The target was an HPt domain-containing protein.

Target sequence: MRGRKTLDAQALLATVDGDKEFLRRLVDLFFESCPGYLSEMRDSIARGHREGFCKAAHALKGGLGALHADASFDPALQMERIGREGNLAEAGQLQTVLEQELELLRPALTDLAERGAG

Starting nanobody, numbered sequentially along the chain: QVQLQESGGGLVQAGGSLRLSCAASGSIGGINLMGWYRQAPGKEREFVAGITRSGRTYYADSVKGRFTISRDNAKNTVYLQMNSLKPEDTAVYYCAVLNLLIPSDPSGPGHFTMYWGQGTQVTVSS

The predicted pose of the binder on its target:
């Protein structure tokens, strides 16, 4: 399938009404929280702790949706579905995909918050 | 549902100090920024200060150096210490929580939500 965009910058700028200070706070807020949720998901896979996994995946999915980060949103949505209905042992591969997409997302958001709001 | 209860507003002389508090109850999502906005008569509501769970702070330029925001994560409470108050700080101050998820529908897309308190009046007399 065609790759999803790392970031829909037009949609995000429209959502924040061009307010670059608000956008920066939103971006900082998300990435400050990411490591904790990613760690919780890895720990939950190892322990089979379905509830913790699902809550962390839900939080990341919500944040990625708010940021219009389609490429990261899709694996986060699938992680959440695995937490509800699937085999948690299979989530590790998908978490690697999610983490790779988040590494692409960070500089895209940083660039947008520093340059594109003007 | 998140409920926000502000306290600490009042009347103070220019140069004085006030400390605002806001306690959040109910379910706050994991990714959030707590803070304060204010609205003076005839003006739009404006950002004053915000603080993340890890303690990173944000301030409007008009209050930097005079206001200090802090947060007690165990109590889900945010505080705004306002020093060197000026008449132009007169406004209704609103506690706010920016939350990057909606936990009520696991199948829906995420977005951000702002929760607002009822406001507390701060009046600075000259």

Nothing was measured in the lab; every structure and outcome here was a computed prediction.

## Trial 1: T52F

For T52F, the predicted outcome was a loss of affinity relative to the starting design. T52, in the binder's CDR2, had rested against target E32, and with phenylalanine there the binder could not be placed reliably. A bulky ring probably fitted poorly beside that carboxylate.

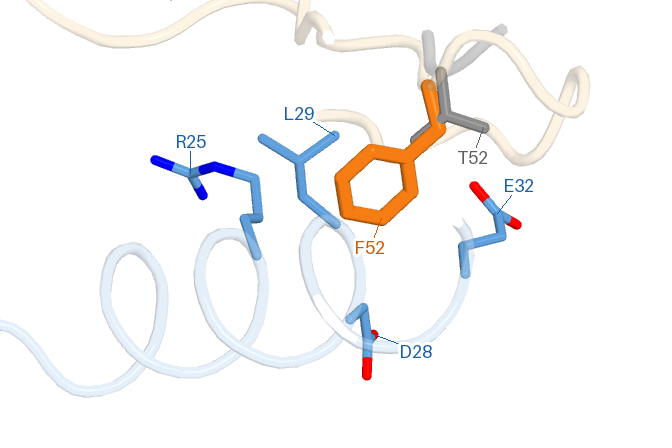
T52F laid onto the earlier pose, with the old side chain in gray, the new one in orange and target R25, D28, L29 and E32 in blue. In every panel, a dashed line is a polar contact in that particular model; the text counts only contacts that most of the models share.

## Trial 2: Y58H

The computed result of Y58H, also in CDR2, was a loss of binding. The tyrosine had lain against target R25 and hydrogen-bonded to D28, whereas the variant had no convincing pose. Histidine is shorter and may have been unable to do both jobs.

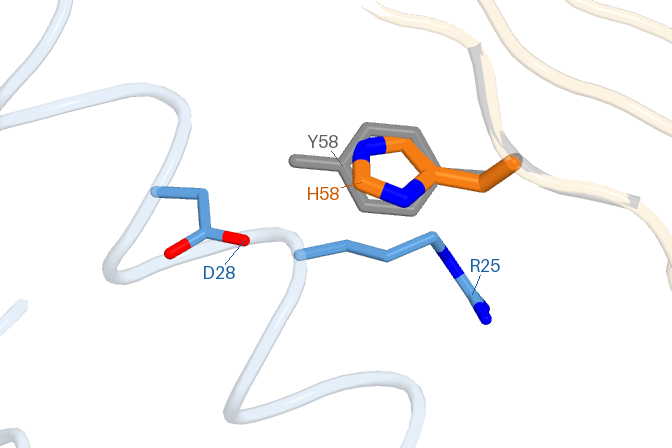
Y58H overlaid on the earlier pose, beside target R25 and D28.

## Trial 3: L33N

With L33N swapped in, the nanobody ended up a far weaker predicted binder. L33, in CDR1, had packed against target R25 and L29. No dependable complex emerged, but the likely cost was putting a polar amide against a leucine and the aliphatic stem of an arginine.

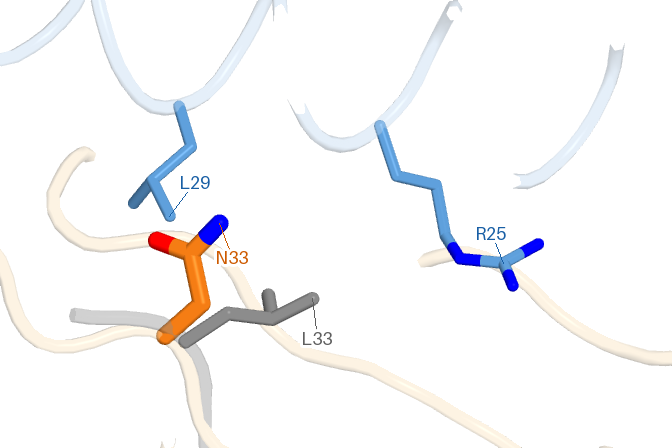
L33N on the earlier pose, with target R25 and L29.

## Trial 4: L98D/H111L

Modeling suggested that L98D/H111L, both in CDR3, greatly loosened binding. Binder L98 had sat among target F22, L26 and L29, while H111 only grazed target A66. The variant could not be positioned with confidence. Burying a carboxylate in that hydrophobic patch was the obvious suspect, though the two mutations were not separated.

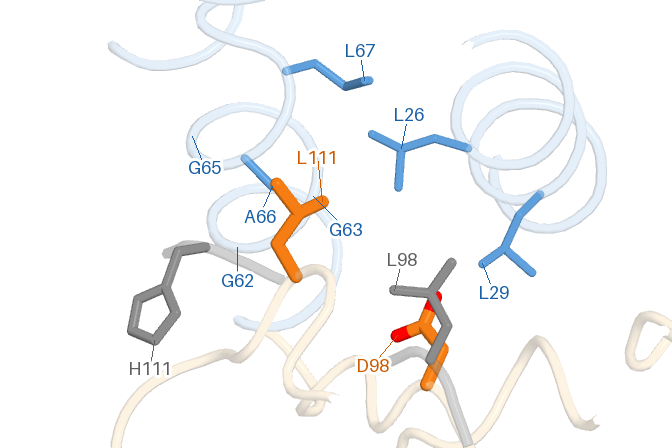
L98D/H111L on the earlier pose, with target residues including L26, L29, G62 and A66.

## Trial 5: F112R

When F112R was made in CDR3, predicted affinity slipped, and the starting design remained the best so far. The phenylalanine had nestled against target T15, F22, L26 and A66. The arginine variant gave no trustworthy pose, perhaps because this largely nonpolar surface could not accommodate a long, charged side chain.

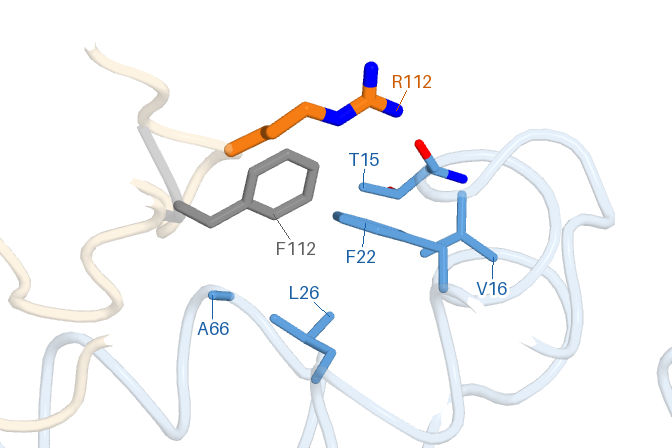
F112R on the earlier pose, among target T15, V16, F22, L26 and A66.

## Trial 6: P109R

Under P109R, predicted binding was better, and the mutation was carried forward. The CDR3 proline had only brushed target F73. The arginine lay against target G65, hydrogen-bonded to its backbone and formed a salt bridge with D70, although it also approached the like-charged R4.

The rest of the loop adjusted: binder L98 picked up target R25, I102 met target G62, and F112 traded target T15 and F22 for L29. Either the new polar contacts or freeing the backbone from proline could have accounted for the gain.

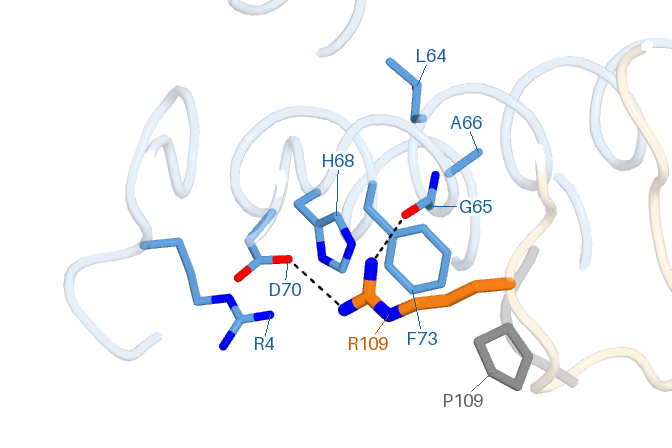
P109R with target R4, G65, D70, F73 and their neighbors.

## Trial 7: Y58K

For Y58K, the prediction was a large loss of affinity against the P109R design. The tyrosine there had leaned on target D28, and the lysine variant found no credible pose. Lysine might have paired with that aspartate, but it gave up the ring and probably brought positive charge close to target R25.

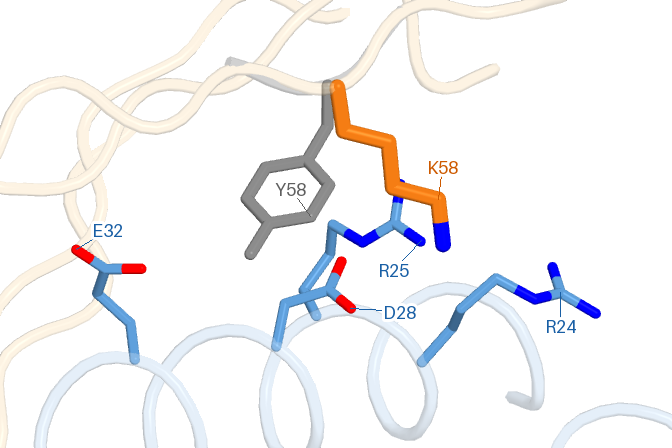
Y58K on the earlier pose, near target R24, R25, D28 and E32.

## Trial 8: N32Q/I102E

The modeled outcome of N32Q/I102E was a loss of binding. Position 32, in CDR1, skimmed target L29 both before and after. In CDR3, I102 had covered target H58, A59 and G62, but the glutamate held no stable contact, and the backbone hydrogen bond between binder G110 and target G62 disappeared. Glutamate may have preferred solvent, although N32Q could have contributed.

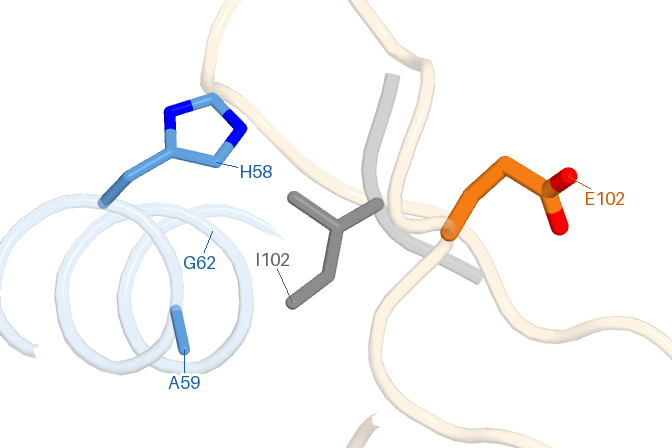
I102E beside target H58, A59 and G62.

## Trial 9: Y58F/L98S

Swapping in Y58F/L98S left a much weaker predicted binder, with no reliable pose. Binder Y58 had touched target D28, and L98 had contacted target F22, R25, L26 and L29. One mutation removed a hydroxyl near an acid, and the other put a small polar group on a hydrophobic patch. Either could have done the damage.

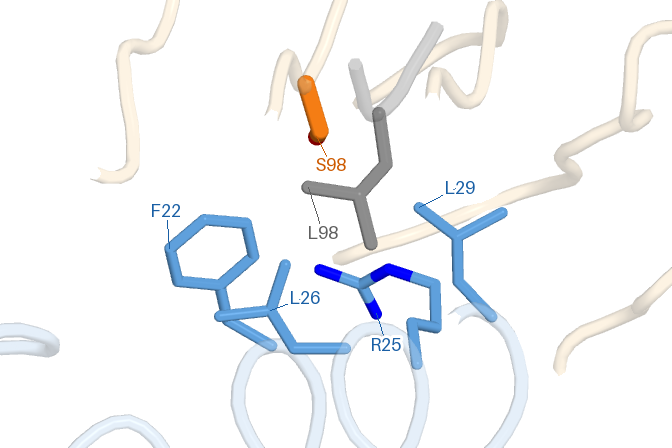
L98S facing target F22, R25, L26 and L29.

## Trial 10: S104P

The modeled complex suggested that S104P, in CDR3, loosened binding relative to the best design so far. Serine and proline both made only glancing contact with target H58, and binder L100 and P106 actually gained packing on target G62 and R84, respectively. The contacts did not explain the loss; proline may have constrained the loop unfavorably.

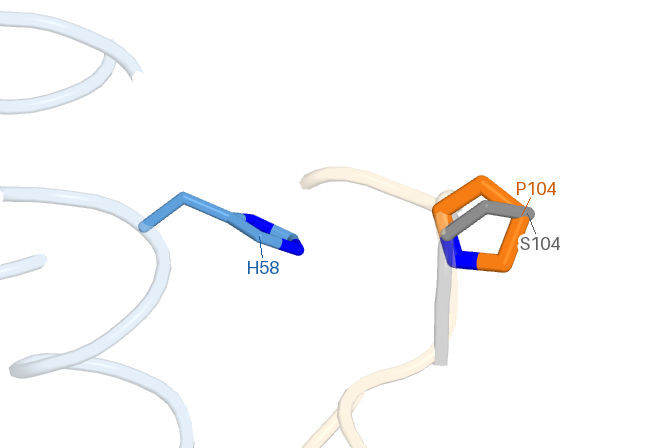
S104P next to target H58.

## Trial 11: I31T/L33V

With I31T/L33V in CDR1, computed affinity fell. Binder I31 had packed against target L29 and Y37; threonine kept the first contact and hydrogen-bonded to Y37 instead. At position 33, valine touched target L29 where leucine had reached R25. The new hydrogen bond apparently did not repay the hydrophobic surface that the pair gave up.

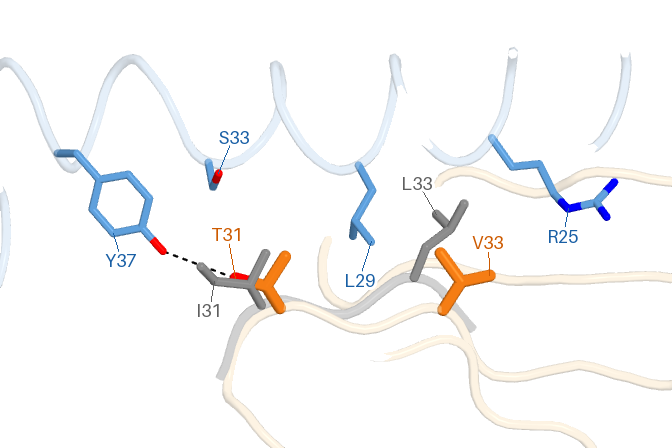
I31T/L33V with target R25, L29, S33 and Y37.

## Trial 12: R109S

Under R109S, predicted binding was essentially unaffected, and the arginine was kept. Serine barely reached target G65 and lost both the hydrogen bond to its backbone and the salt bridge to D70, but it also avoided target R4. The earlier gain may therefore have come mostly from removing proline, or the arginine's attractions and repulsion may have roughly cancelled.

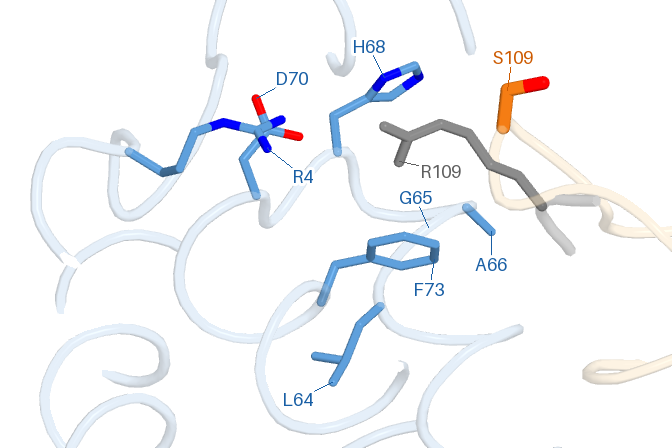
R109S with target R4, G65, D70, F73 and nearby residues.

## Trial 13: T52S/I102A

For T52S/I102A, the predicted outcome was a gain of affinity, and both mutations joined P109R in the best design so far. Binder S52 hydrogen-bonded to target E32, where threonine had only packed. A102 kept target H58 but let go of A59 and G62. Meanwhile binder R56 regained a salt bridge with target D28, and Y58 settled back against target R25.

A better-seated CDR2 was a plausible cause, though neither mutation was tested alone. Evidently position 102 did not need a large hydrophobe in this combination.

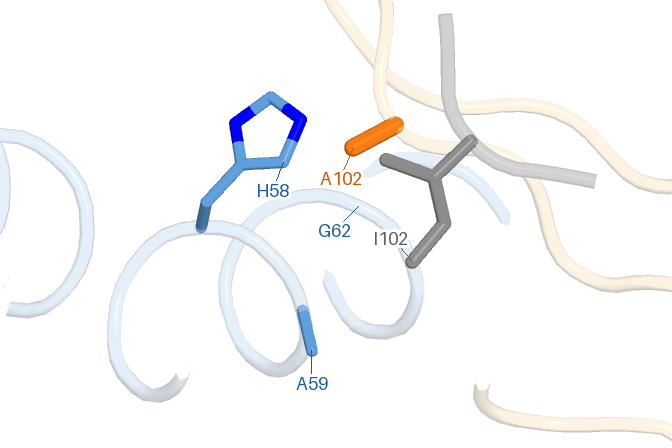
I102A beside target H58, A59 and G62.

## Trial 14: S107Y

The computed outcome of S107Y was no real change in binding, so it was not kept. This CDR3 serine had no persistent target contact, and the tyrosine reached target R81. An extra contact at what was probably the exposed rim seemed to be worth little.

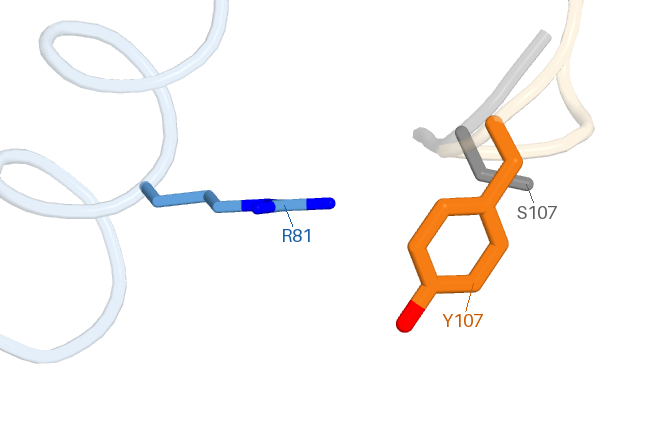
S107Y with target R81.

## Trial 15: Y58L

With Y58L swapped in, the nanobody was predicted to bind more weakly. The tyrosine had spanned target R25 and D28, whereas leucine made no lasting contact, and the salt bridge from binder R56 to target D28 went too. Hydrophobicity alone apparently could not replace the long, flat phenol.

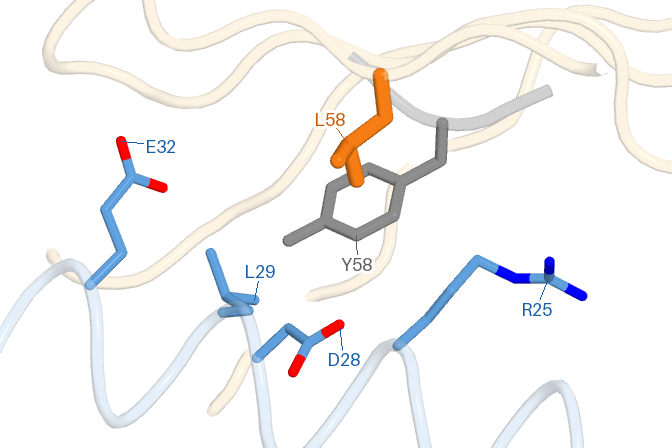
Y58L near target R25, D28, L29 and E32.

## Trial 16: F112S

The model suggested that F112S loosened binding sharply. The ring had packed against target T15, V16, F22 and L26, while serine only grazed F22, L26 and A66. The disturbance seemed to spread: binder L100 lost target L26, R56 lost its salt bridge to target D28, and Y58 came off target R25.

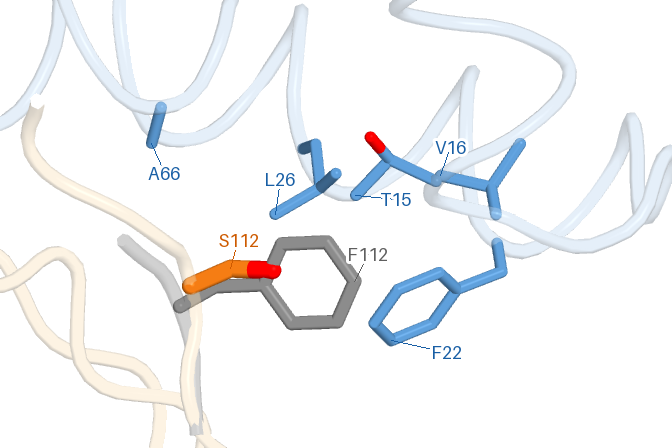
F112S among target T15, V16, F22, L26 and A66.

## Trial 17: F112N

When F112N was made, predicted affinity was about preserved, and the phenylalanine stayed. Asparagine replaced the ring's close packing with light touches on target T15, F22, L26 and A66, yet the other contacts held. An aromatic ring was therefore not essential, and the local contacts did not explain why asparagine was tolerated when serine was not.

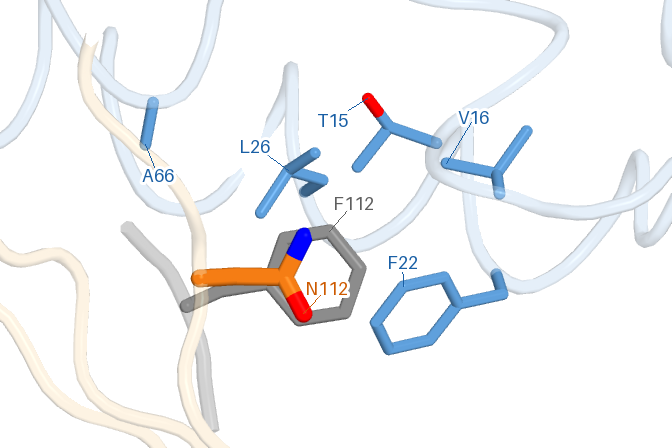
F112N among target T15, V16, F22, L26 and A66.

## Trial 18: H111G

Under H111G, predicted binding was far better, and the mutation was kept. The CDR3 histidine had skimmed target G62 and A66, and glycine made similarly faint contact with T15, G65 and A66.

The larger changes lay elsewhere. Binder L100 gained packing on target L29 and A66, and Y58 gained a hydrogen bond to the backbone of target L29, while binder L98, A102 and F112 lost target L26, H58 and V16, respectively. Removing the side chain, or allowing backbone angles that favor glycine, probably let CDR3 seat more comfortably.

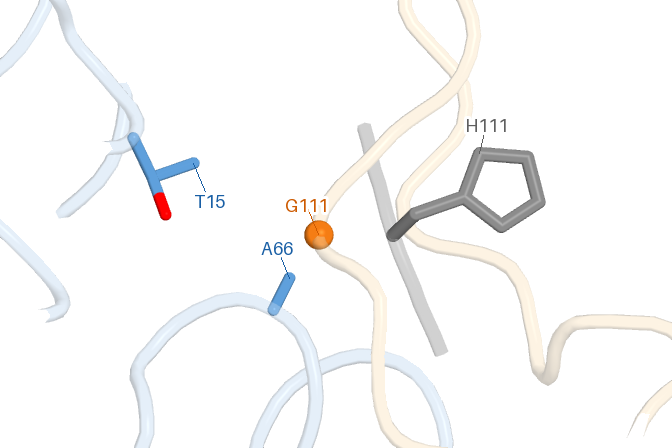
H111G near target T15 and A66.

## The final design

The best design overall carried T52S/I102A/P109R/H111G. It was predicted to bind far better than the starting nanobody, through a confidently modeled interface.

Final sequence: QVQLQESGGGLVQAGGSLRLSCAASGSIGGINLMGWYRQAPGKEREFVAGISRSGRTYYADSVKGRFTISRDNAKNTVYLQMNSLKPEDTAVYYCAVLNLLAPSDPSGRGGFTMYWGQGTQVTVSS

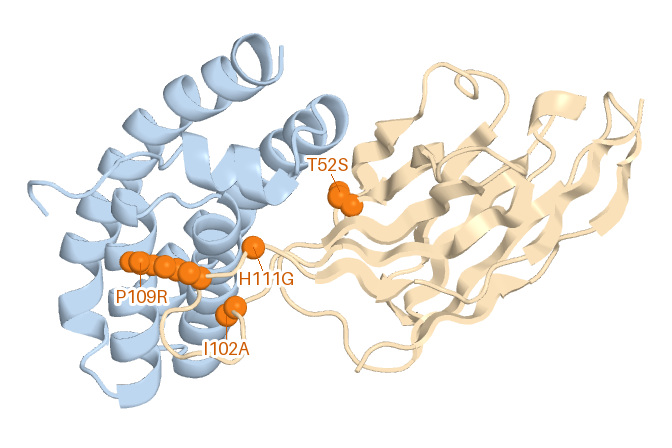
The whole final complex, with the target in pale blue, the binder in pale orange and the side chains that differ from the start as orange spheres.

## What this target wants from a binder

The predictions favored hydrophobic cover for the target's helical face around F22, L26, L29, F30 and Y37, supplied by binder I31, L33, L98 and L100. Every variant that put a polar residue at binder position 31, 33 or 98 fared worse, though only L33N was tested alone. Binder F112 covered target T15 and F22; asparagine could stand in for it, but serine and arginine could not.

Beside that patch, the models favored polar partners for the target's acids: binder S52 and S54 for target E32, and binder R56 and Y58 for target D28. Position 52 did best when small, and no variant lacking tyrosine at 58 held its ground.

In CDR3, the predictions seemed to reward backbone freedom more than added contacts. They favored glycine at 111 and either arginine or serine at 109, so the salt bridge to target D70 looked optional, and they accepted alanine at 102 alongside T52S. They argued against proline at binder positions 104 and 109, a bulky ring at 52, and charged side chains aimed at the target's hydrophobic face.